# Covering a strand-rich surface on an Actinorhabdospora monooxygenase

A protein surface built from β-strands poses a mixed chemical problem. Greasy side chains offer patches to bury, but between them lie backbone amides and charged groups that are comfortable in water. A binder that covers these polar groups generally has to replace the hydrogen bonds it takes away.

The target here is a monooxygenase from Actinorhabdospora filicis, possibly a single domain of it, and the binder is a helical miniprotein of 88 residues.

Target sequence: MRLFPTGVALLTTGSGENASAMTLNSLVSVSLSPPRVLIGVQRSSRTHAVLTREGSFSLNLLAAHQGPLARLFSSRDKPGGADLELYVERHHLHGRPCDVLPGGLAALGCDVEAVFDADDHDLLLGRVRVRVPGASGADPLVFHRGHLGGTVRHG

Starting binder: MTRIRLSPKMRRLFRRYLRRNKELAEEGARAFGLDPDKLSEDGLLFLALAASYQMGPGKRGVEYLLDAIASGEDDVDEEELERAFAAD

This is the structural model for those sequences.
């Protein structure tokens, strides 16, 4: 009854000098047919500003070994703009962009279908257009009680 | 990209099918870093929708409501919706 399981993702949007990224644990699957996610993004973040202008975003589901990347992209000095190319590769699949972070569990390329006010965040409904599978057998990075870790008791 | 408020009809339908997930929606709000007491009813209803999808039953009903939201349509067939929520 207790909790949404909270995986951790790298949210990326925009390209070139306008690219922005941030670590995100406010995400949940809300549809399979068609595939959709719901994400929460603080309205004050730079990534929110780019995201709402672009209307599209990528999610890279982080593996347990990627805690340092999650911490980096949670920090004030996180990489952005052209420096983001040091971390993600932009792919085009079926004519749609998807940023891929090597070593993650999967990359999802999404279009924003709806935006909804939620106090100091927006909730964004994303349609998953592209899925790039990632590392086989890796455990997910999870956020639990304010800590990042790789192992969660599985039922 | 369209900023959305639930129409009165959609809000009524969300209430009808999603209200039982209120506690899970509040837990989801906290997991998203939100204070559930500061959310509008619409914000809580969207999180209840996510909780309903995650916890089932009613996944097809959730998908039907999301399709309506994504298309901007307010003309929802309520008998079909009821059938979709019953299908699990």
């Amino acid at each position: 009854m207790r909790l949404f399981p909270t995986g951790v993702a790298l949210l990326t949007t925009g390209s070139g000098e306008n690219a922005s990224a941030m670590t995100l644990n406010s995400l949940v699957s809300v549809s399979l047919s068609p595939p959709r996610v719901l994400i929460g993004v603080q309205r004050s973040s730079r990534t929110h500003a780019v995201l709402t202008r672009e209307g599209s975003f990528s999610l890279n589901l982080l593996a347990a070994h990627q805690g340092p990347l999650a911490r980096l992209f949670s920090s004030r000095d996180k990489p952005g703009g052209a420096d983001l190319e040091l971390y993600v590769e932009r792919h085009h699949l079926h004519g749609r962009p998807c940023d891929v972070l090597p070593g993650g569990l999967a990359a999802l390329g999404c279009d924003v279908e709806a935006v909804f006010d939620a106090d100091d965040h927006d909730l964004l409904l994303g349609r998953v257009r592209v899925r790039v599978p990632g590392a086989s057998g890796a455990d997910p990075l999870v956020f639990h009680r304010g800590h990042l870790g790789g192992t969660v008791r599985h039922g | 990209m369209t900023r959305i408020r639930l129409s009165p009809k959609m809000r009524r339908l969300f209430r009808r099918y999603l209200r039982r997930n209120k506690e899970l929606a509040e837990e989801g709000a906290r997991a998203f870093g939100l204070d559930p007491d500061k959310l509008s009813e619409d914000g809580l209803l969207f999180l209840a929708l996510a909780a309903s999808y995650q916890m089932g039953p009613g996944k097809r009903g959730v998908e039907y409501l999301l399709d309506a939201i994504a298309s901007g349509e307010d003309d929802v067939d309520e008998e079909e919706l009821e059938r979709a929520f019953a299908a699990d």

Each step mutates the parent, meaning the best design so far, and is compared with it. All structures, gains, losses and ties described here are computational estimates, not measurements.

## The N-terminal segment and the polar contacts

Step 1 is M1L+L24M+D67Y. In the parent, binder Met1 rests on target Thr52, Val112 and Val115, Leu24 has no consistent partner, and Asp67 forms a salt bridge with target Arg36. The variant underperforms badly in silico, and the complex cannot be modelled reliably. Losing the salt bridge is a plausible cause, though this step cannot separate the three mutations.

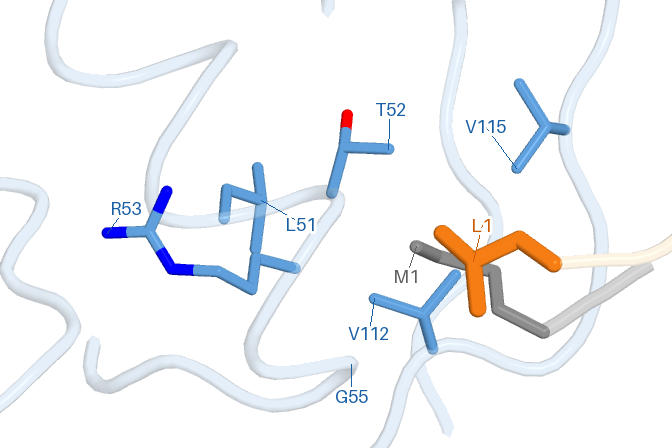
M1L near target Thr52, Val112 and Val115, with the old side chain in gray, the new one in orange and target residues in blue. Here and below, any dashes link polar atoms that lie close in one sampled model; some don't hold up in repeat predictions, and the text doesn't count them.

Step 2, E63D, shortens a helix 4 glutamate that lies against target Ser31 and Ser33 and hydrogen-bonds to the backbone of Leu32 and Ser33. The modelled interface deteriorates sharply. Asp63 bonds only to Ser31, and although binder Ser40 finds the backbone of target Asp117, Ile4 loses its backbone bond to target Val115. The charge is unchanged, so reach is probably what matters.

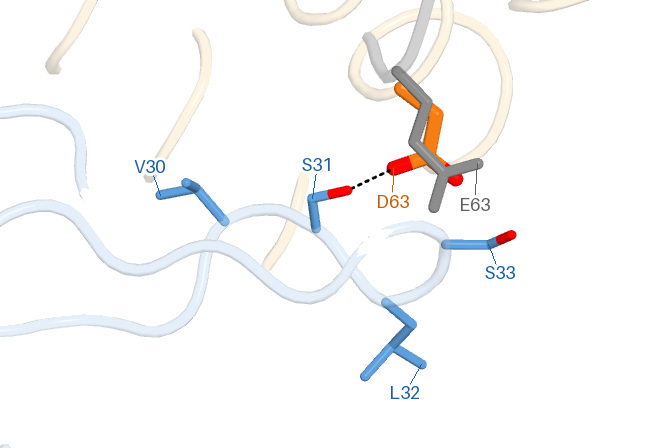
E63D beside target Val30, Ser31, Leu32 and Ser33.

Step 3 combines R3Y+G43D+E63D. Binder Arg3 lies on target Val115 and pairs with Asp117 and Asp122, close to the like charge of Arg43. Binder Gly43 grazes target Leu123, and Glu63 makes the backbone bonds just described. This design scores far below the parent and has no dependable binding mode. Since E63D is damaging alone, we learn little about its companions.

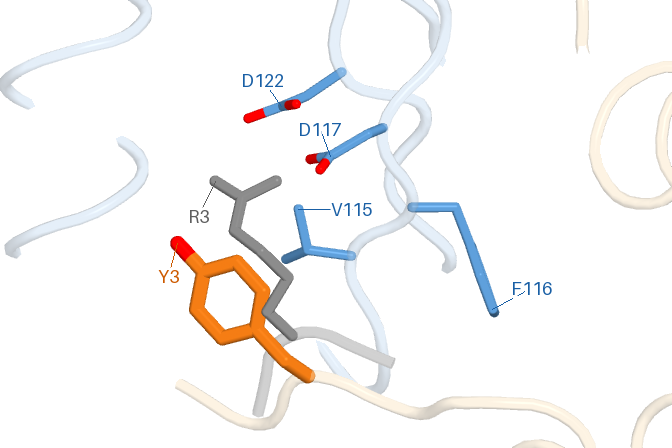
R3Y with target Val115, Phe116, Asp117 and Asp122.

Step 4 tries Q54L on helix 3, where the glutamine touches target Val28 and hydrogen-bonds to the backbone of Ser29. The mutation is expected to reduce affinity greatly, and no clear placement emerges. Leucine is similar in size but has no amide, so it may cover that backbone without satisfying it.

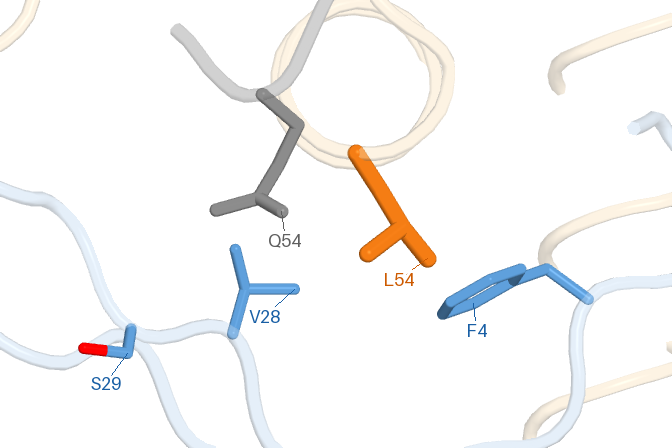
Q54L near target Phe4, Val28 and Ser29.

Step 5, R3M, removes the charge that pairs with target Asp117 and Asp122 and sits near Arg43. The result falls far below the parent in silico. Met3 settles on target Val112 and Val115, while binder Thr2 and Ile4 both lose their backbone bonds to Val115; the Ser40 bond to target Asp117 appears again. Without a polar tip at position 3, the N-terminal segment seems to slip off the strand edge.

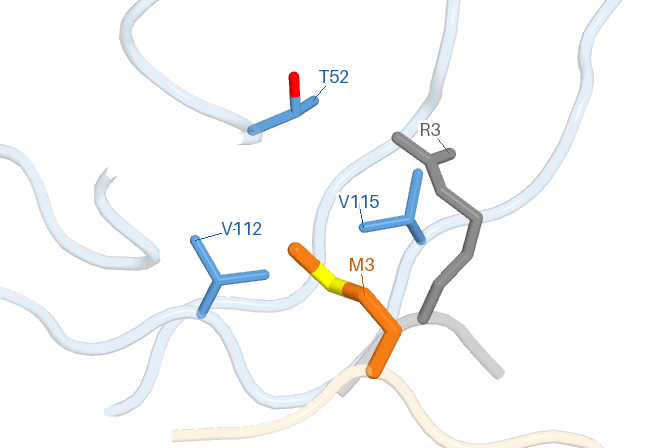
R3M near target Thr52, Val112 and Val115, with the old binder laid onto the new pose.

## The loop beside target His121

Step 6 is L34Y, in the loop after helix 2, where the leucine leans on target His121. It scores far below the parent. Tyr34 keeps His121 and adds Leu123, and Ser40 again bonds to target Asp117, but binder Phe32 loses target Ser26, Leu27 and Ile39. The larger ring apparently gains its contact by unseating a well-buried neighbour.

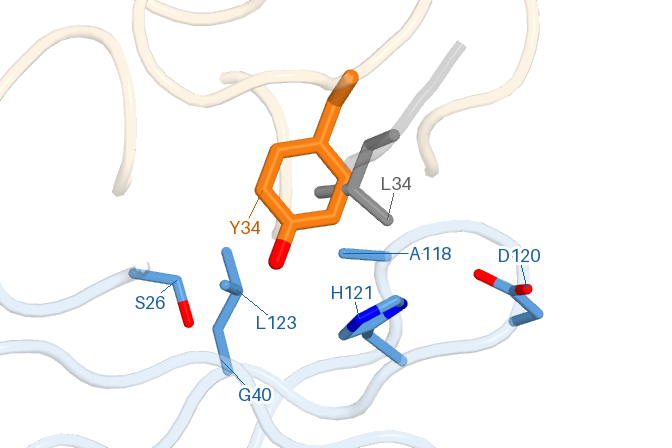
L34Y among target Ser26, Ala118, His121 and Leu123.

Step 7, L34V, puts a smaller residue in the same spot against His121. The modelled interface deteriorates, though less severely than with tyrosine. Val34 touches target Ala118 as well as His121, so the contacts do not explain the loss. The shorter side chain may simply fill the space less well.

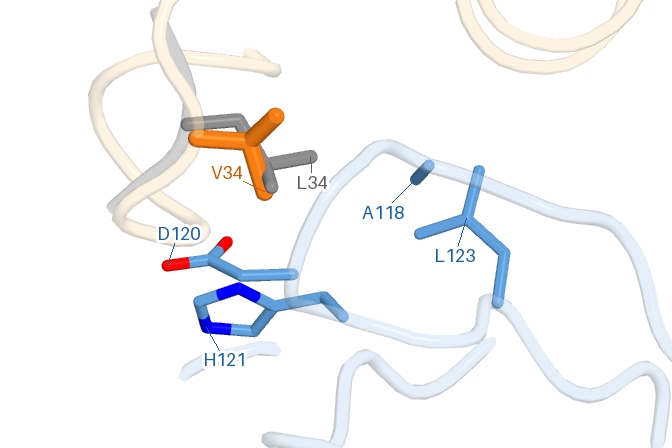
L34V with target Ala118, Asp120, His121 and Leu123.

Step 8 brings I4L+L34Y+K38R. Binder Ile4 touches target Ala114 and bonds to the Val115 backbone, Leu34 meets His121, and Lys38 lies against Asp119. Together they underperform by a wide margin in silico. Leu4 keeps the backbone bond and shifts to target Phe116, Tyr34 reaches Ser26, and Arg38 forms a salt bridge with Asp119. Despite some gains elsewhere, binder Thr2 loses its bond to Val115, and Phe32 again leaves Ser26 and Leu27. The echo of step 6 makes L34Y the main suspect.

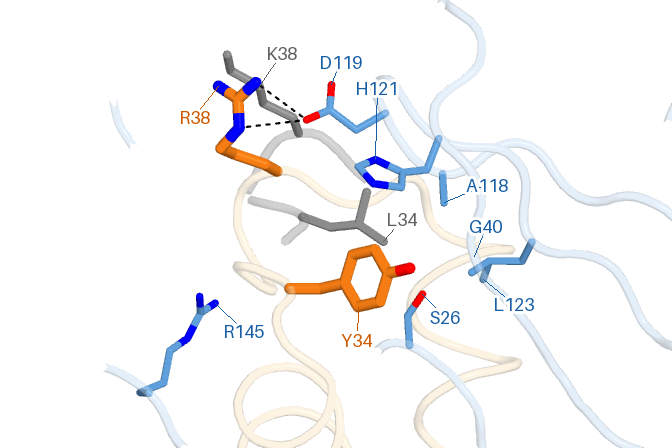
L34Y and K38R near target Ser26, Asp119, His121 and Leu123.

## The helical face

Step 9 is A31R+G43Q+L66K. Binder Ala31 just brushes target Thr6 and Asn25, Gly43 skims Leu123, and Leu66 nestles against Val30, Arg36 and Leu125. A large drop in affinity is predicted, with no convincing docked structure. Placing lysine on a greasy patch beside an arginine looks costly, but either of the other enlargements could also crowd the interface.

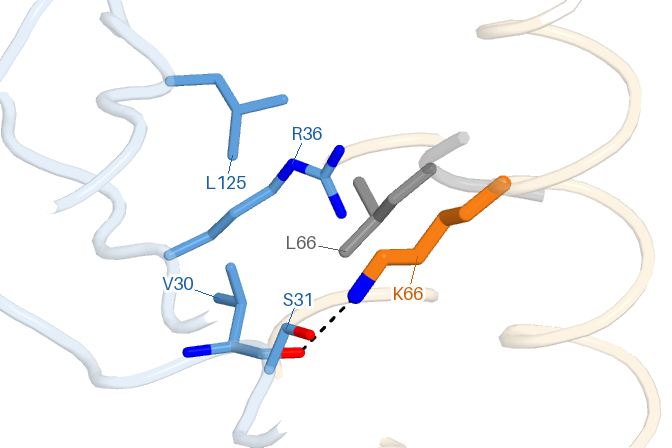
L66K near target Val30, Ser31, Arg36 and Leu125.

Step 10 applies K38Y+L47Y+L49A. Binder Lys38 contacts target Asp119, Leu47 covers Leu123, and Leu49 makes no lasting contact. The variant scores far below the parent, and its position on the target is uncertain. Tyr47 may be too bulky, or Ala49 may weaken the binder's own core; neither is tested alone.

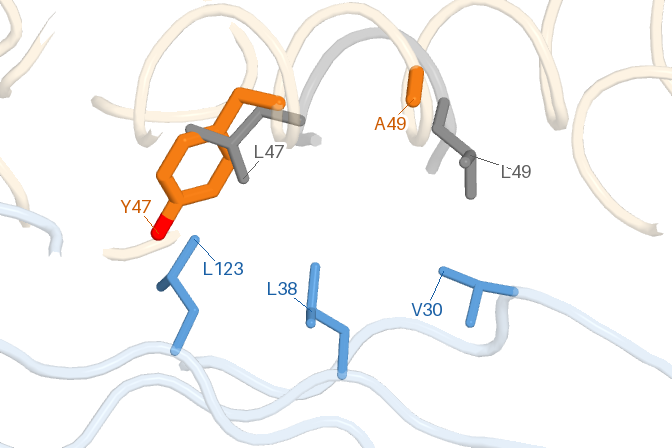
L47Y and L49A, shown with target Val30, Leu38 and Leu123.

Step 11, L24A, trims a helix 2 leucine with no regular partner on the target. It outperforms the parent in silico. Ala24 now touches target Leu3, so the smaller side chain may let this helix sit closer to the target's N-terminus. L24A is carried forward.

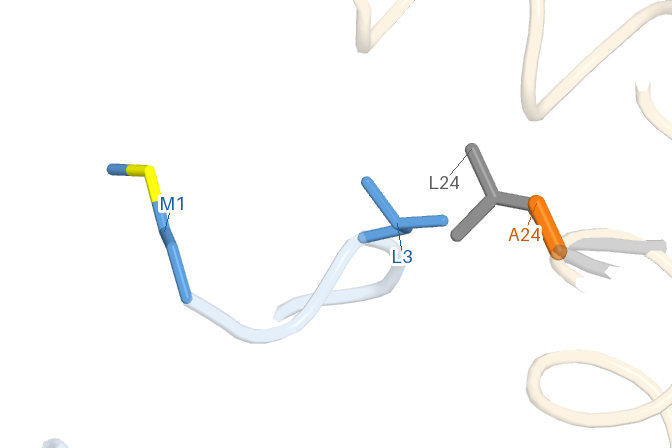
L24A beside target Met1 and Leu3.

Step 12 is F32V+L47A+E63I. Binder Phe32 spans target Ser26, Leu27, Val28, Ile39, Gly40 and Leu123, Leu47 also covers Leu123, and Glu63 bonds to the backbone of Leu32 and Ser33. The design underperforms heavily in silico and yields no trustworthy complex. It strips away both hydrophobic bulk and hydrogen bonding, and the blame cannot be divided.

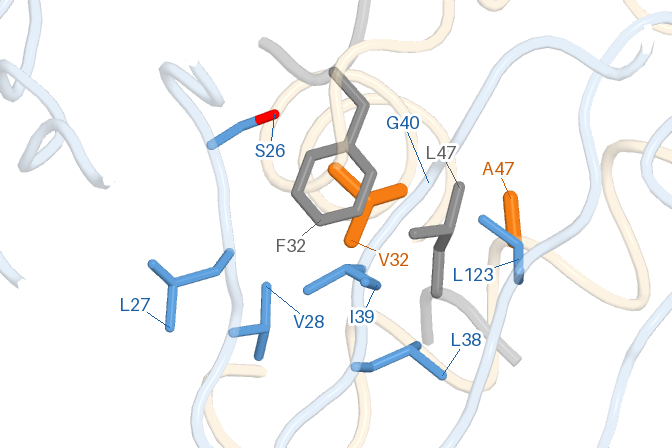
F32V and L47A over target Ser26, Leu27, Val28, Ile39, Gly40 and Leu123.

Step 13, A70Q, enlarges a helix 4 alanine that sits against target Glu113. The modelled interface deteriorates greatly. Gln70 touches the same residue and gains no hydrogen bond. The contacts offer no clear explanation, although space here may be tight.

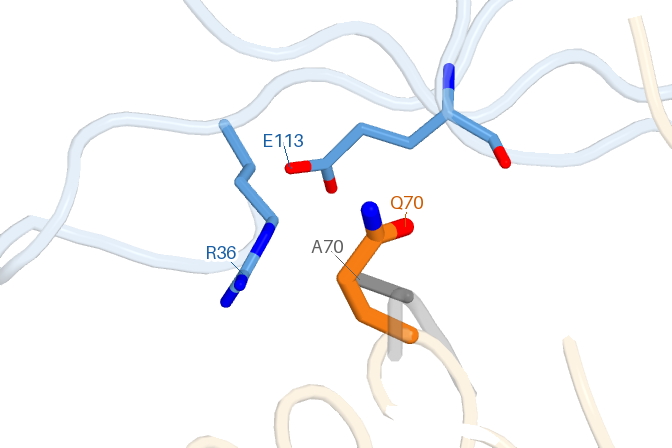
A70Q near target Arg36 and Glu113.

Step 14 tests D67Y by itself, replacing the aspartate that pairs with target Arg36. It is expected to reduce affinity steeply, and the binder finds no well-defined seat. Tyrosine removes the charge and adds bulk, which suggests this mutation alone could account for step 1.

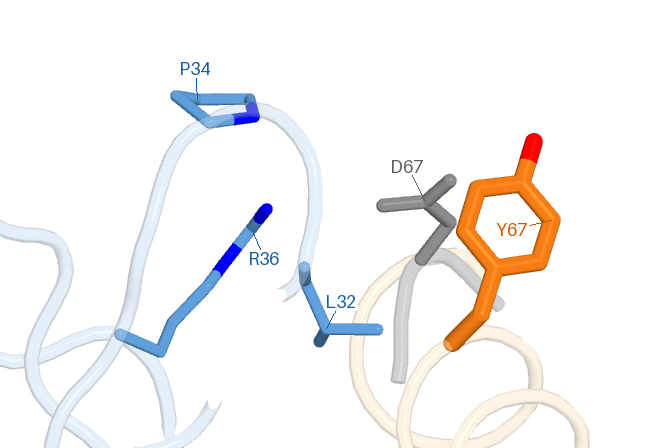
D67Y with target Leu32, Pro34 and Arg36.

## Around target Phe116 and Leu123

Step 15 is G43T, at a helix 3 glycine that lies only just within reach of target Asp117 and Leu123. This design scores above the parent. Thr43 hydrogen-bonds to the Asp117 backbone and touches Ala118. Binder Phe32 and Phe46 both gain target Leu38, and Phe46 adds Leu125, while Leu66 lets go of Arg36. A small hydroxyl-bearing side chain seems to fill a gap and satisfy the backbone at once. Aspartate and glutamine appeared here only alongside other mutations, so the comparison with them is loose. G43T joins L24A in the parent.

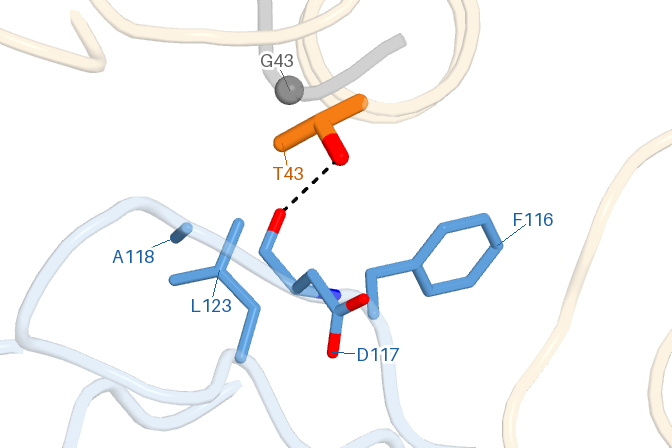
G43T beside target Phe116, Asp117, Ala118 and Leu123.

Step 16 isolates F32V. The ring now contacts target Phe4, Ser26, Leu27, Leu38, Gly40 and Leu123. The mutation is expected to reduce affinity. Val32 retains only Ser26, and binder Leu34 loses target Ala118. Valine is hydrophobic too, but appears too short to span this patch.

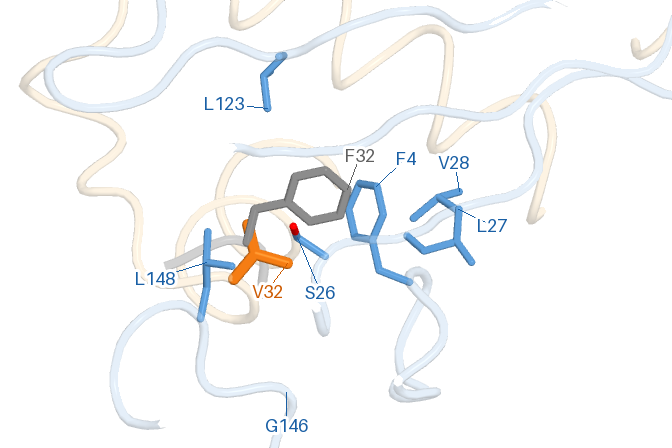
F32V near target Phe4, Ser26, Leu27, Val28 and Leu123.

Step 17 combines R3Y+I4T+G28L. Binder Arg3 still pairs with target Asp117 and Asp122 near Arg43, Ile4 touches Ala114 and Phe116 while bonding to the Val115 backbone, and Gly28 hardly reaches Phe4. The modelled interface improves. Tyr3 lies along target Val115 to Asp117 and hydrogen-bonds to both Arg43 and Asp122. Thr4 keeps the backbone pairing and adds a side-chain bond to the Val115 backbone, while Leu28 settles on target Phe4. Binder Phe32 and Leu34 also gain packing, though Met55 loses target Leu3.

Like methionine, tyrosine removes the charge repulsion at position 3, but it can still hydrogen-bond, which may explain the difference. Its poor showing in step 3 probably reflects the accompanying mutations. All three changes are kept, and none can be credited individually.

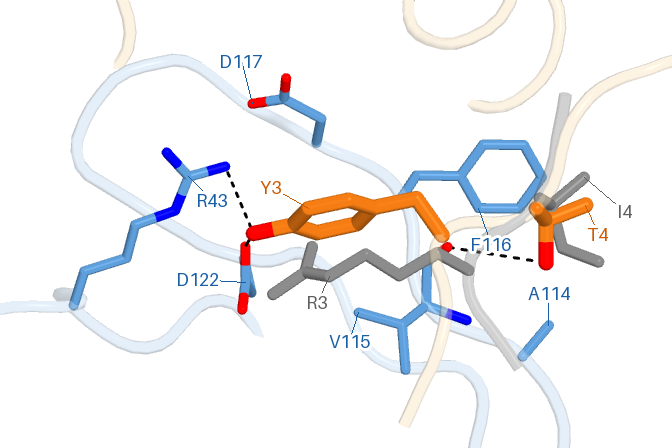
R3Y and I4T along target Ala114 to Asp117, with Arg43 and Asp122.

Step 18 is L34I+K38R+L45K. Binder Leu34 touches target Ala118, His121 and Leu123, Lys38 rests on Asp119, and Leu45 has no stable target contact. The variant scores about level with the parent, which is retained. Ile34 keeps the same partners, Arg38 adds a salt bridge to Asp119, and Lys45 stays out of the interface. The exposed ion pair may be worth little in water, or small effects may cancel.

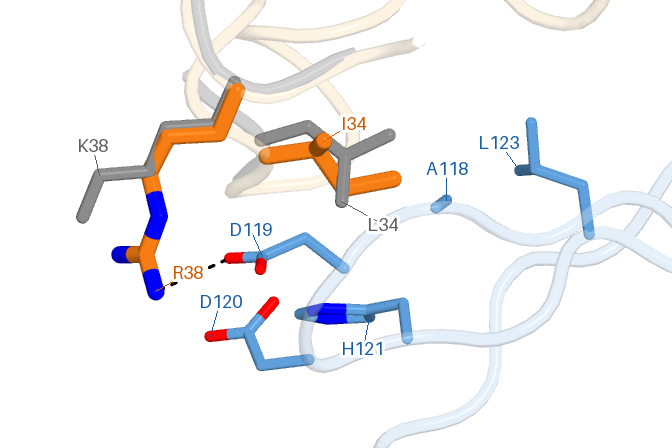
L34I and K38R near target Ala118, Asp119, His121 and Leu123.

## What the target wants from a binder

The best design is the one from step 17, carrying R3Y+I4T+L24A+G28L+G43T. It far outperforms the starting binder in silico, and its interface is predicted with confidence.

Final binder: MTYTRLSPKMRRLFRRYLRRNKEAAEELARAFGLDPDKLSEDTLLFLALAASYQMGPGKRGVEYLLDAIASGEDDVDEEELERAFAAD

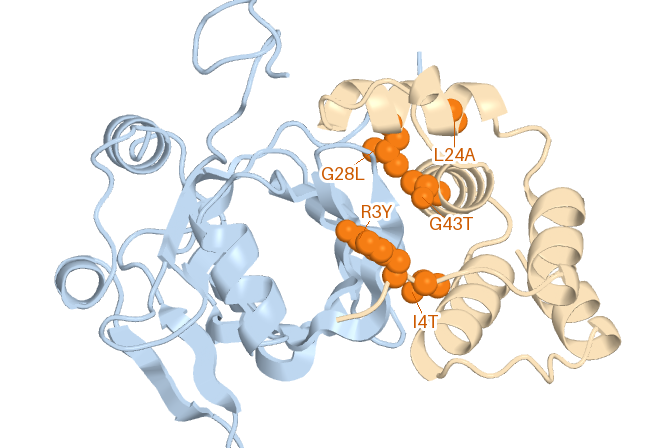
The final complex, with the target in pale blue, the binder in pale orange and side chains that differ from the start as orange spheres.

The predictions favor a hydrophobic centre with carefully sized side chains. Binder position 32 prefers a large aromatic over target Ser26 to Val28 and Leu38 to Gly40. Position 34 suits leucine, and perhaps isoleucine, against His121. Phe46, Leu47 and Leu66 cover target Phe116, Leu123 and Leu125, though none was varied alone. Near the target's N-terminus, the favored design has a small residue at 24 and a leucine at 28.

Around that centre, the models reward polar groups that reach the target's backbone: Thr43 to Asp117, Gln54 to Ser29, Glu63 to Leu32 and Ser33, and Thr4 to Val115. Position 3 appears to need a hydrogen-bonding tip near target Arg43 and Asp122, and position 67 does best as the aspartate facing Arg36.

The predictions argue against shortening Glu63 or Phe32, putting tyrosine or valine at 34, enlarging Ala70 to glutamine, and trading the polar contacts at 3, 54 or 67 for side chains that cannot replace them.